Researcher: A tryptophan stands out among the strands where this antibody Fv meets its target, a YopX protein domain-containing protein from Flavobacteriales.

The target is: MTVEDLVGSYSVQGSNQEEDNSISYHGILTLSLDENNRIIAQWIIGDQLQNGTGFYKDQILVINFNYEGEDQKIYKGVAVYRCISKDQLDGFWSEKHGNTLYLGIEYCERIDRTEFLH

The starting Fv is: VH: EVQLVQSGAEVKKPGESLKISCKGSGYGLQYAYLGWVRQMPGKGLEWMGDIYMYDSIATYSEKFKVQVTISADKSISTAYLQWSSLKASDTAMYYCARLMVLHPHQGQFVLAYWGQGTLVTVSS VL: DIVMTQTPLSLSVTPGQPASISCRSSQSLLGSDGDNYLHWYLQKPGQSPQLLIYKASNRFSGVPDRFSGSGSGTDFTLKISRVEAEDVGVYYCSQRIKIPTTFGQGTKVEIK

Folding the sequences together gives this model.
Amino acid sequence: MTVEDLVGSYSVQGSNQEEDNSISYHGILTLSLDENNRIIAQWIIGDQLQNGTGFYKDQILVINFNYEGEDQKIYKGVAVYRCISKDQLDGFWSEKHGNTLYLGIEYCERIDRTEFLH
Amino acid sequence: EVQLVQSGAEVKKPGESLKISCKGSGYGLQYAYLGWVRQMPGKGLEWMGDIYMYDSIATYSEKFKVQVTISADKSISTAYLQWSSLKASDTAMYYCARLMVLHPHQGQFVLAYWGQGTLVTVSS
Amino acid sequence: DIVMTQTPLSLSVTPGQPASISCRSSQSLLGSDGDNYLHWYLQKPGQSPQLLIYKASNRFSGVPDRFSGSGSGTDFTLKISRVEAEDVGVYYCSQRIKIPTTFGQGTKVEIK
Repeated sequence: MTVEDLVGSYSVQGSNQEEDNSISYHGILTLSLDENNRIIAQWIIGDQLQNGTGFYKDQILVINFNYEGEDQKIYKGVAVYRCISKDQLDGFWSEKHGNTLYLGIEYCERIDRTEFLH
Repeated sequence: EVQLVQSGAEVKKPGESLKISCKGSGYGLQYAYLGWVRQMPGKGLEWMGDIYMYDSIATYSEKFKVQVTISADKSISTAYLQWSSLKASDTAMYYCARLMVLHPHQGQFVLAYWGQGTLVTVSS
Repeated sequence: DIVMTQTPLSLSVTPGQPASISCRSSQSLLGSDGDNYLHWYLQKPGQSPQLLIYKASNRFSGVPDRFSGSGSGTDFTLKISRVEAEDVGVYYCSQRIKIPTTFGQGTKVEIK
């Protein structure tokens, strides 16, 4: 599996940085490549955009993310995904302003249309 | 401008089915969360659940989880609240609301924009 | 579930006088980010609820500055510095630091 195989959009179900990993948010992750094959990531959770850059090696995708909160503060963290296949990413994340004792979880499934959408 | 327009008032009998709607407009609605809130006559507000418009996956209050179905059709920017068999105790005002994101990864949202409400009356 | 308790349940105010509503939660609403996830809504007679204050002290767009919120943890207050006729209705506090979203019982504000 190559980094090009990861390009596209994924549905995201995630949990907060808490001991309990109950799903608390949904979103969309879109992965693309820049001219140097660096990973470019965007999440949309409701009307909130989150951005990231990262790399892929040996089934591990790592993305440094950030976004500007409504209070105009910059929030940032790291998301790490195990790429089960090009269609399924299982990950965890930590945000600098989150609870440092626990990791958030993200389950991602590809939602890009395929050549079979008629 | 965010706007939510709900379907009109309903008068039903116990045992009948019902599906009420909430049609939204405004930027980014296909990626919005829409929630449902019940207000029984003379009573306060009760959160029933919400739905992410893009994937149509709903989160329910445990109280309402088996009583109603929340669904969506993002192609027409519409969310639905549905009963398979109404009871007299379902008589209430039902509001939809668009959630504003406060903290995306932490799942923190607030009911920022509200529809006009749909009055449902269930009586013999 | 987090229980939200408002006091008073009813309040009669002379126009131009201040008003204060208390909200207490059964669990802390303080997030790990240092913000308090307590929100205030107003439902005017015959109208839908409207958001007034989010995250304890932030006024929502279009809300007059005579409305202010304060508090932290489990104890919160909504203040109206000078009550006007259009401020009548039922005020609700609410939380969503944990699902399910819950509301207080409401505080009815009337002009006397």

Modeller: All structures and binding changes here are computed predictions, unconfirmed by measurement. H: and L: mark the heavy and light chains, each numbered sequentially, and unprefixed residues are the target's.

Researcher: H:H105 in CDR-H3 sits in a pocket formed by that tryptophan, W93, with Y25, I45, F65 and its hydrogen-bond partner Q50. Does the binder attach better after H:H105->Q?

Modeller: No, it is predicted to attach less well, so the start remains the running best. The variant has no reliable pose, but glutamine may fill this aromatic pocket less well than a ring.

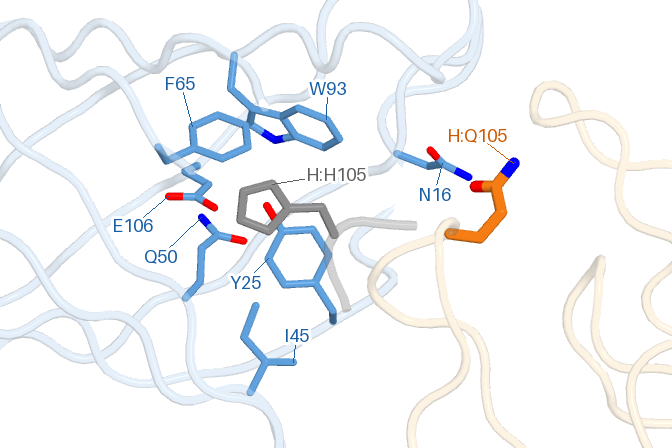
H:H105->Q laid onto the earlier pose near Y25, Q50 and W93, with the old side chain gray, the new orange and target residues blue. Only one of the repeated predictions is pictured each time, with dashes for its possible hydrogen bonds; the text follows the consensus of the predictions, so the two can differ.

Researcher: H:L102 in CDR-H3 only grazes E70. True or false: H:L102->Y weakens binding.

Modeller: True, predicted binding weakens, and leucine stays. The pose is too uncertain for contacts to explain why.

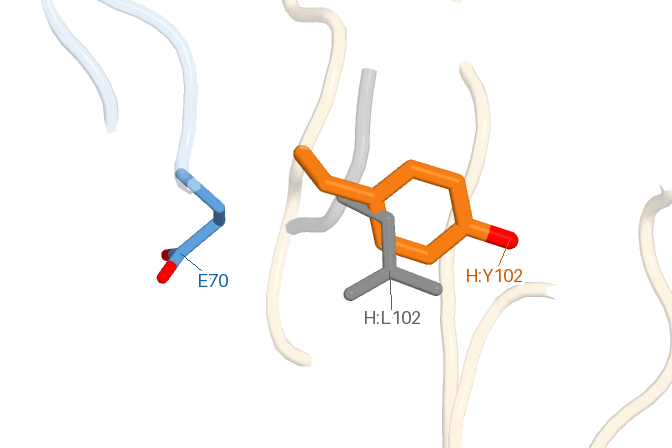
H:L102->Y beside E70.

Researcher: H:D55 in CDR-H2 hydrogen-bonds to H26. Evaluate the effect of H:D55->Q on affinity.

Modeller: Predicted affinity increases, making this the running best. Glutamine merely brushes S11, but H:Y33 gains a hydrogen bond to H26, H:M100 meets E70, and L:D35 forms a salt bridge with K73. The benefit may be indirect.

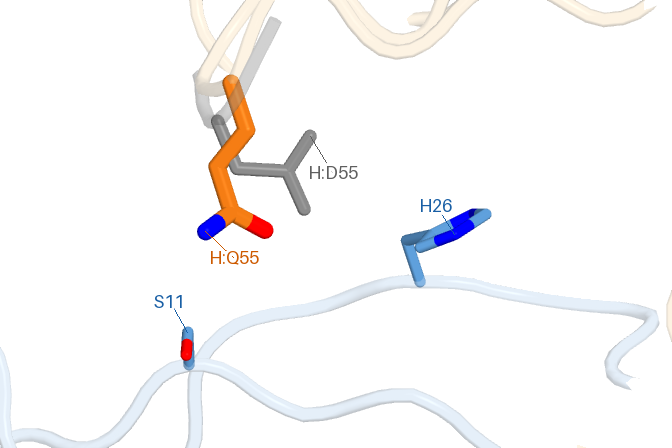
H:D55->Q with S11 and H26.

Researcher: H:H103 in CDR-H3 hydrogen-bonds to Y67 and E95 and rests against Y75. Does H:H103->P improve attachment?

Modeller: Yes, modelled attachment improves, and proline is kept. It gives up those bonds and lies against Y67 and Y75, while H:P104 trades I45 and Q48 for Y75. Proline suits aromatic faces and may also stiffen the loop.

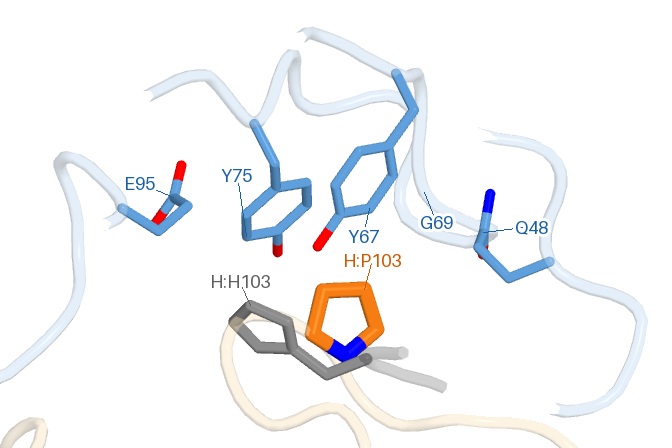
H:H103->P among Y67, Y75 and E95.

Researcher: H:G28 in CDR-H1 has no stable contact, and H:Q108 in CDR-H3 skims N16 and E18. True or false: H:G28->L/H:Q108->R weakens binding.

Modeller: False, predicted binding strengthens, and both carry forward. Leucine meets hydrophobic I44, and arginine forms a salt bridge with E18. Either match could explain the gain, since this round doesn't separate them.

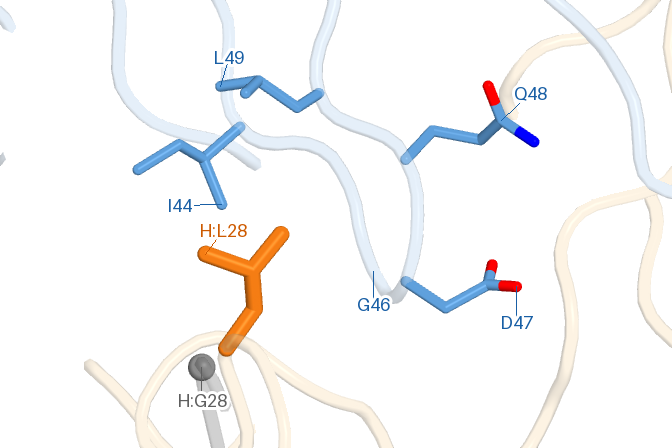
H:G28->L near I44, D47 and Q48.

Researcher: H:Y33 in CDR-H1 bonds to the H26 backbone and touches G46, while H:I57 in CDR-H2 leans on H26. Framework L:Y54 hydrogen-bonds to E70 and the D71 backbone. Evaluate H:Y33->F/H:I57->T/L:Y54->V.

Modeller: Computed affinity decreases, so none is kept. Phenylalanine touches H26 and G46 but lacks the hydroxyl for hydrogen bonding, and the smaller threonine and valine lose steady contact. Any of these losses could matter.

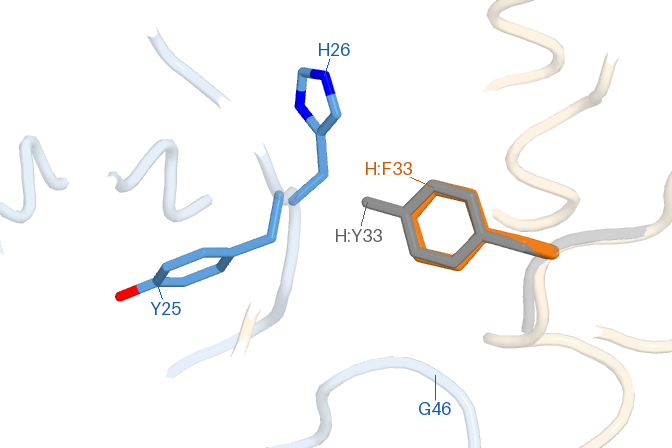
H:Y33->F with Y25, H26 and G46.

Researcher: H:Y54 in CDR-H2 lies across I28 and I111. Does the binder attach better after H:Y54->M?

Modeller: No, it is predicted to attach less well, and tyrosine stays. Methionine retains only I28, which suggests that a broad ring spans the two isoleucines better.

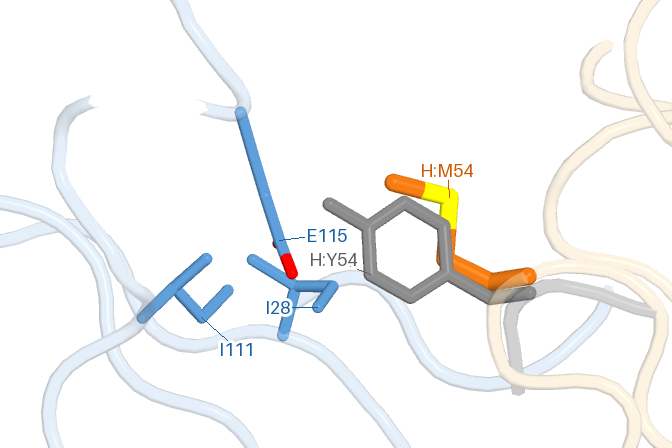
H:Y54->M near I28, I111 and E115.

Researcher: In the running best, H:Q106 of CDR-H3 now occupies the pocket, touching Y25, I45 and W93 and bonding to Q50. Its backbone bonds to N16. True or false: H:Q106->L weakens binding.

Modeller: False; predicted binding barely shifts, and glutamine stays. Leucine keeps N16, Y25 and I45 but loses Q50 and W93. Burying a hydrophobic side chain may offset those losses.

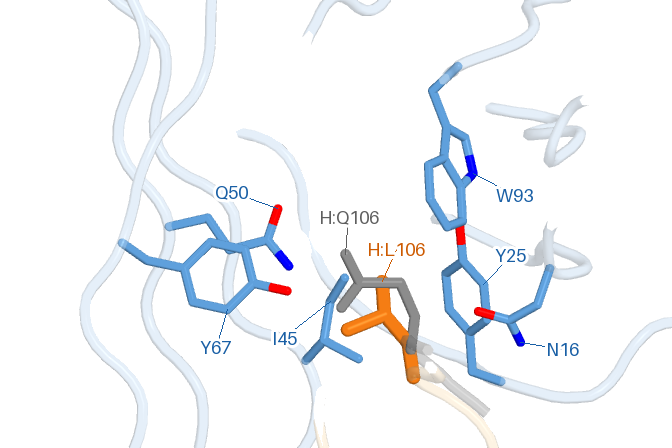
H:Q106->L among Y25, I45, Q50 and W93.

Researcher: H:L28 touches I44, H:P103 meets Y67 and Y75, and H:Q106 holds the pocket. Evaluate H:L28->G/H:P103->Y/H:Q106->H.

Modeller: Predicted affinity decreases, and the running best stands. The pose shifts, with glycine losing I44, tyrosine adding H97, and histidine leaving the pocket for N16 and E95. Lost hydrophobic contact is a plausible cost, though no mutation is isolated.

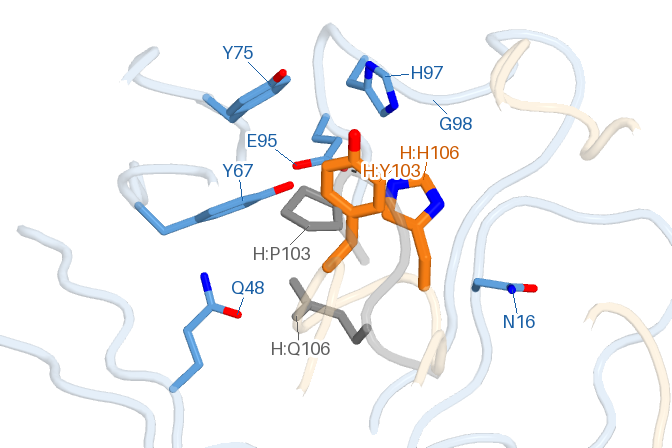
H:P103->Y/H:Q106->H with N16, Y67, Y75, E95 and H97.

Researcher: H:Y52 in CDR-H2 rests on H26. Does H:Y52->L improve attachment?

Modeller: No, modelled attachment worsens, so tyrosine remains. Leucine still reaches H26, but H:Y54 loses I111. The ring may help position its neighbour.

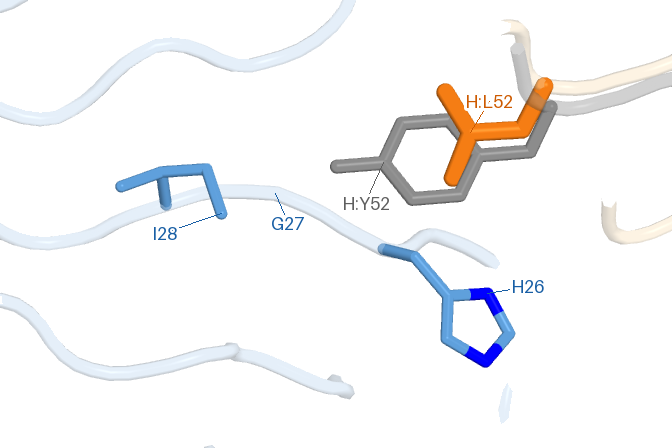
H:Y52->L beside H26, G27 and I28.

Researcher: H:G107 in CDR-H3 makes a backbone hydrogen bond to N16. True or false: H:G107->Y weakens binding.

Modeller: False; computed binding is about the same, and glycine stays. Tyrosine keeps that bond and reaches Y25, I45, Q50 and W93. However, the binder loses packing against D47, L49 and Y67, perhaps cancelling the gain.

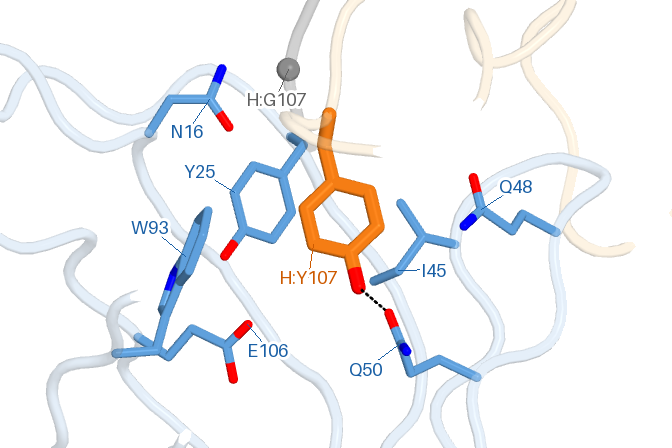
H:G107->Y with N16, Y25, I45, Q50 and W93.

Researcher: H:Q55 brushes S11 and H26, H:M100 in CDR-H3 lies against D47 and E70, and H:Q106 sits in the pocket. Evaluate H:Q55->E/H:M100->K/H:Q106->R.

Modeller: Predicted affinity increases, and all three join the running best. Glutamate only grazes S11, while lysine forms salt bridges with D47 and E70. Arginine keeps the pocket contacts, adding W43 and a salt bridge with E106. Charge pairing probably helps, but each mutation's share is unknown.

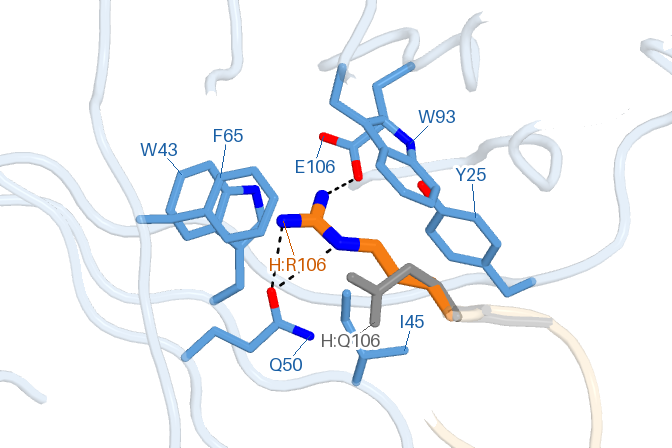
H:Q106->R among W43, Q50, W93 and E106.

Researcher: H:Y33 contacts H26 and G46, H:R98 in CDR-H3 touches D47, and H:R106 pairs with E106 in the pocket. Does the binder attach better after H:Y33->L/H:R98->L/H:R106->Y?

Modeller: No, it is predicted to attach far less well, and all are dropped. Neither leucine holds a steady contact. Tyrosine fills the pocket and bonds to Q50, but loses W43 and the salt bridge. These separate losses may add up.

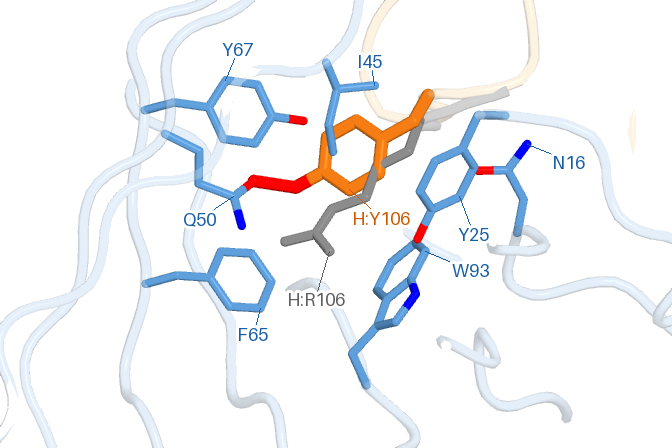
H:R106->Y among Y25, Q50, Y67 and W93.

Researcher: H:R106 touches Y25, W43, I45 and W93, with Q50 and E106 as polar partners. True or false: H:R106->F alone weakens binding.

Modeller: True, predicted binding weakens, so arginine stays. Phenylalanine keeps much of the packing and adds Q48 and Y67, but loses W43, Q50 and E106. The pocket seems to reward a long side chain with a positive tip over hydrophobic bulk alone.

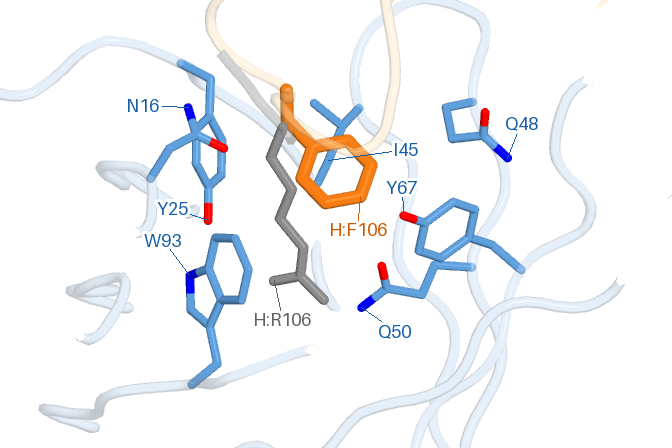
H:R106->F among Y25, I45, Y67 and W93.

Researcher: L:S32 in CDR-L1 bonds through its backbone to N99. Evaluate L:S32->G.

Modeller: There is no discernible effect on predicted affinity, and serine remains. Glycine hardly reaches N99, but H:P104 and L:D33 pick up G98, which may compensate.

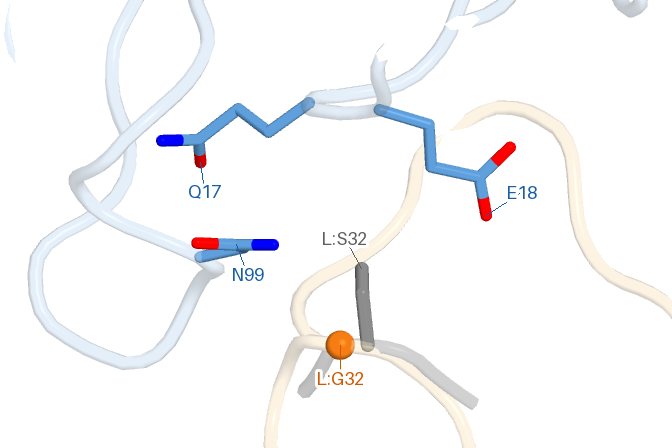
L:S32->G near Q17, E18 and N99.

Researcher: H:H105 now lies against N16 and E18. Does H:H105->Q improve attachment in this setting?

Modeller: Yes, it is predicted to attach better and becomes the running best. Glutamine touches N16 and Q17 and bonds to the Q17 backbone, while L:S32 gains bonds to E18. In the first round this mutation replaces the pocket's occupant. Here H:R106 has that role, which probably frees glutamine to suit a polar loop.

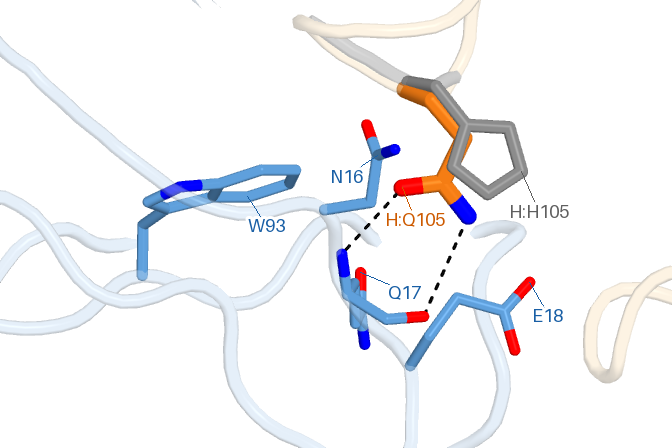
H:H105->Q with N16, Q17, E18 and W93.

Researcher: H:P103 meets Y67 and Y75, H:P104 meets Y75, E95 and H97, and H:R106 fills the pocket. True or false: H:P103->Y/H:P104->S/H:R106->H weakens binding.

Modeller: True, modelled binding weakens, and none is kept. Tyrosine holds only Y75, and serine just skims Y67. Histidine makes a backbone bond to N16 but retains only W93 in the pocket. A looser loop and an emptier pocket could both contribute.

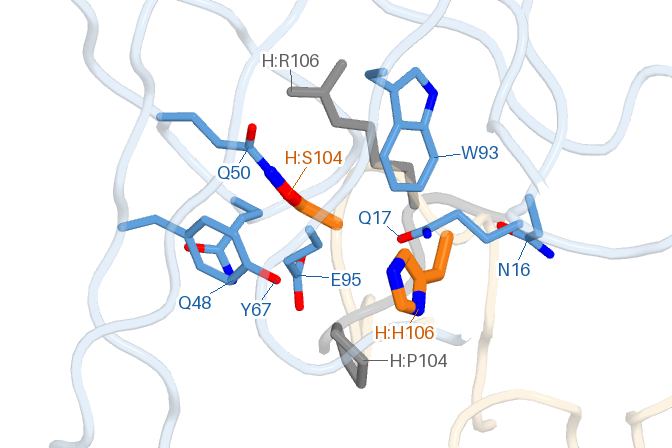
H:P104->S/H:R106->H with N16, Y67, W93 and E95.

Researcher: Which design is best overall?

Modeller: The one carrying H:G28->L/H:D55->E/H:M100->K/H:H103->P/H:H105->Q/H:Q106->R/H:Q108->R. It is predicted to bind far better than the start, with a confidently modelled interface.

Its sequence is: VH: EVQLVQSGAEVKKPGESLKISCKGSGYLLQYAYLGWVRQMPGKGLEWMGDIYMYESIATYSEKFKVQVTISADKSISTAYLQWSSLKASDTAMYYCARLKVLPPQRGRFVLAYWGQGTLVTVSS VL: DIVMTQTPLSLSVTPGQPASISCRSSQSLLGSDGDNYLHWYLQKPGQSPQLLIYKASNRFSGVPDRFSGSGSGTDFTLKISRVEAEDVGVYYCSQRIKIPTTFGQGTKVEIK

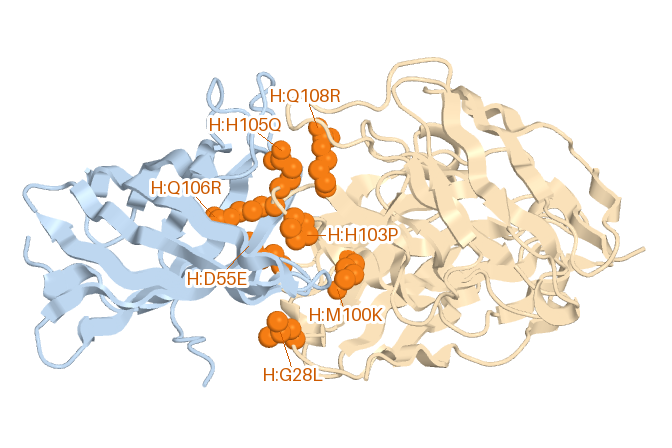
The final complex, with the target pale blue, the binder pale orange and side chains that differ from the start as orange spheres.

Researcher: What does this target want from a binder?

Modeller: The predictions favor a CDR-H3 that fills the W93 pocket with H:R106, whose long chain lies along the aromatic walls and whose tip reaches Q50 and E106. They also favor H:P103 against Y67 and Y75, and polar H:Q105 by Q17 once the pocket is otherwise filled. Positive H:K100 and H:R108 face acidic loop residues, and hydrophobic H:L28 covers I44, though support for these comes only from combined mutations.

Around H26, I28 and I111, the predictions favor keeping aromatic H:Y52 and H:Y54 and avoiding aspartate at heavy position 55. They disfavor phenylalanine in place of the pocket arginine and tyrosine in place of H:L102. With less certainty, they also argue against replacing H:Y33 or H:P104.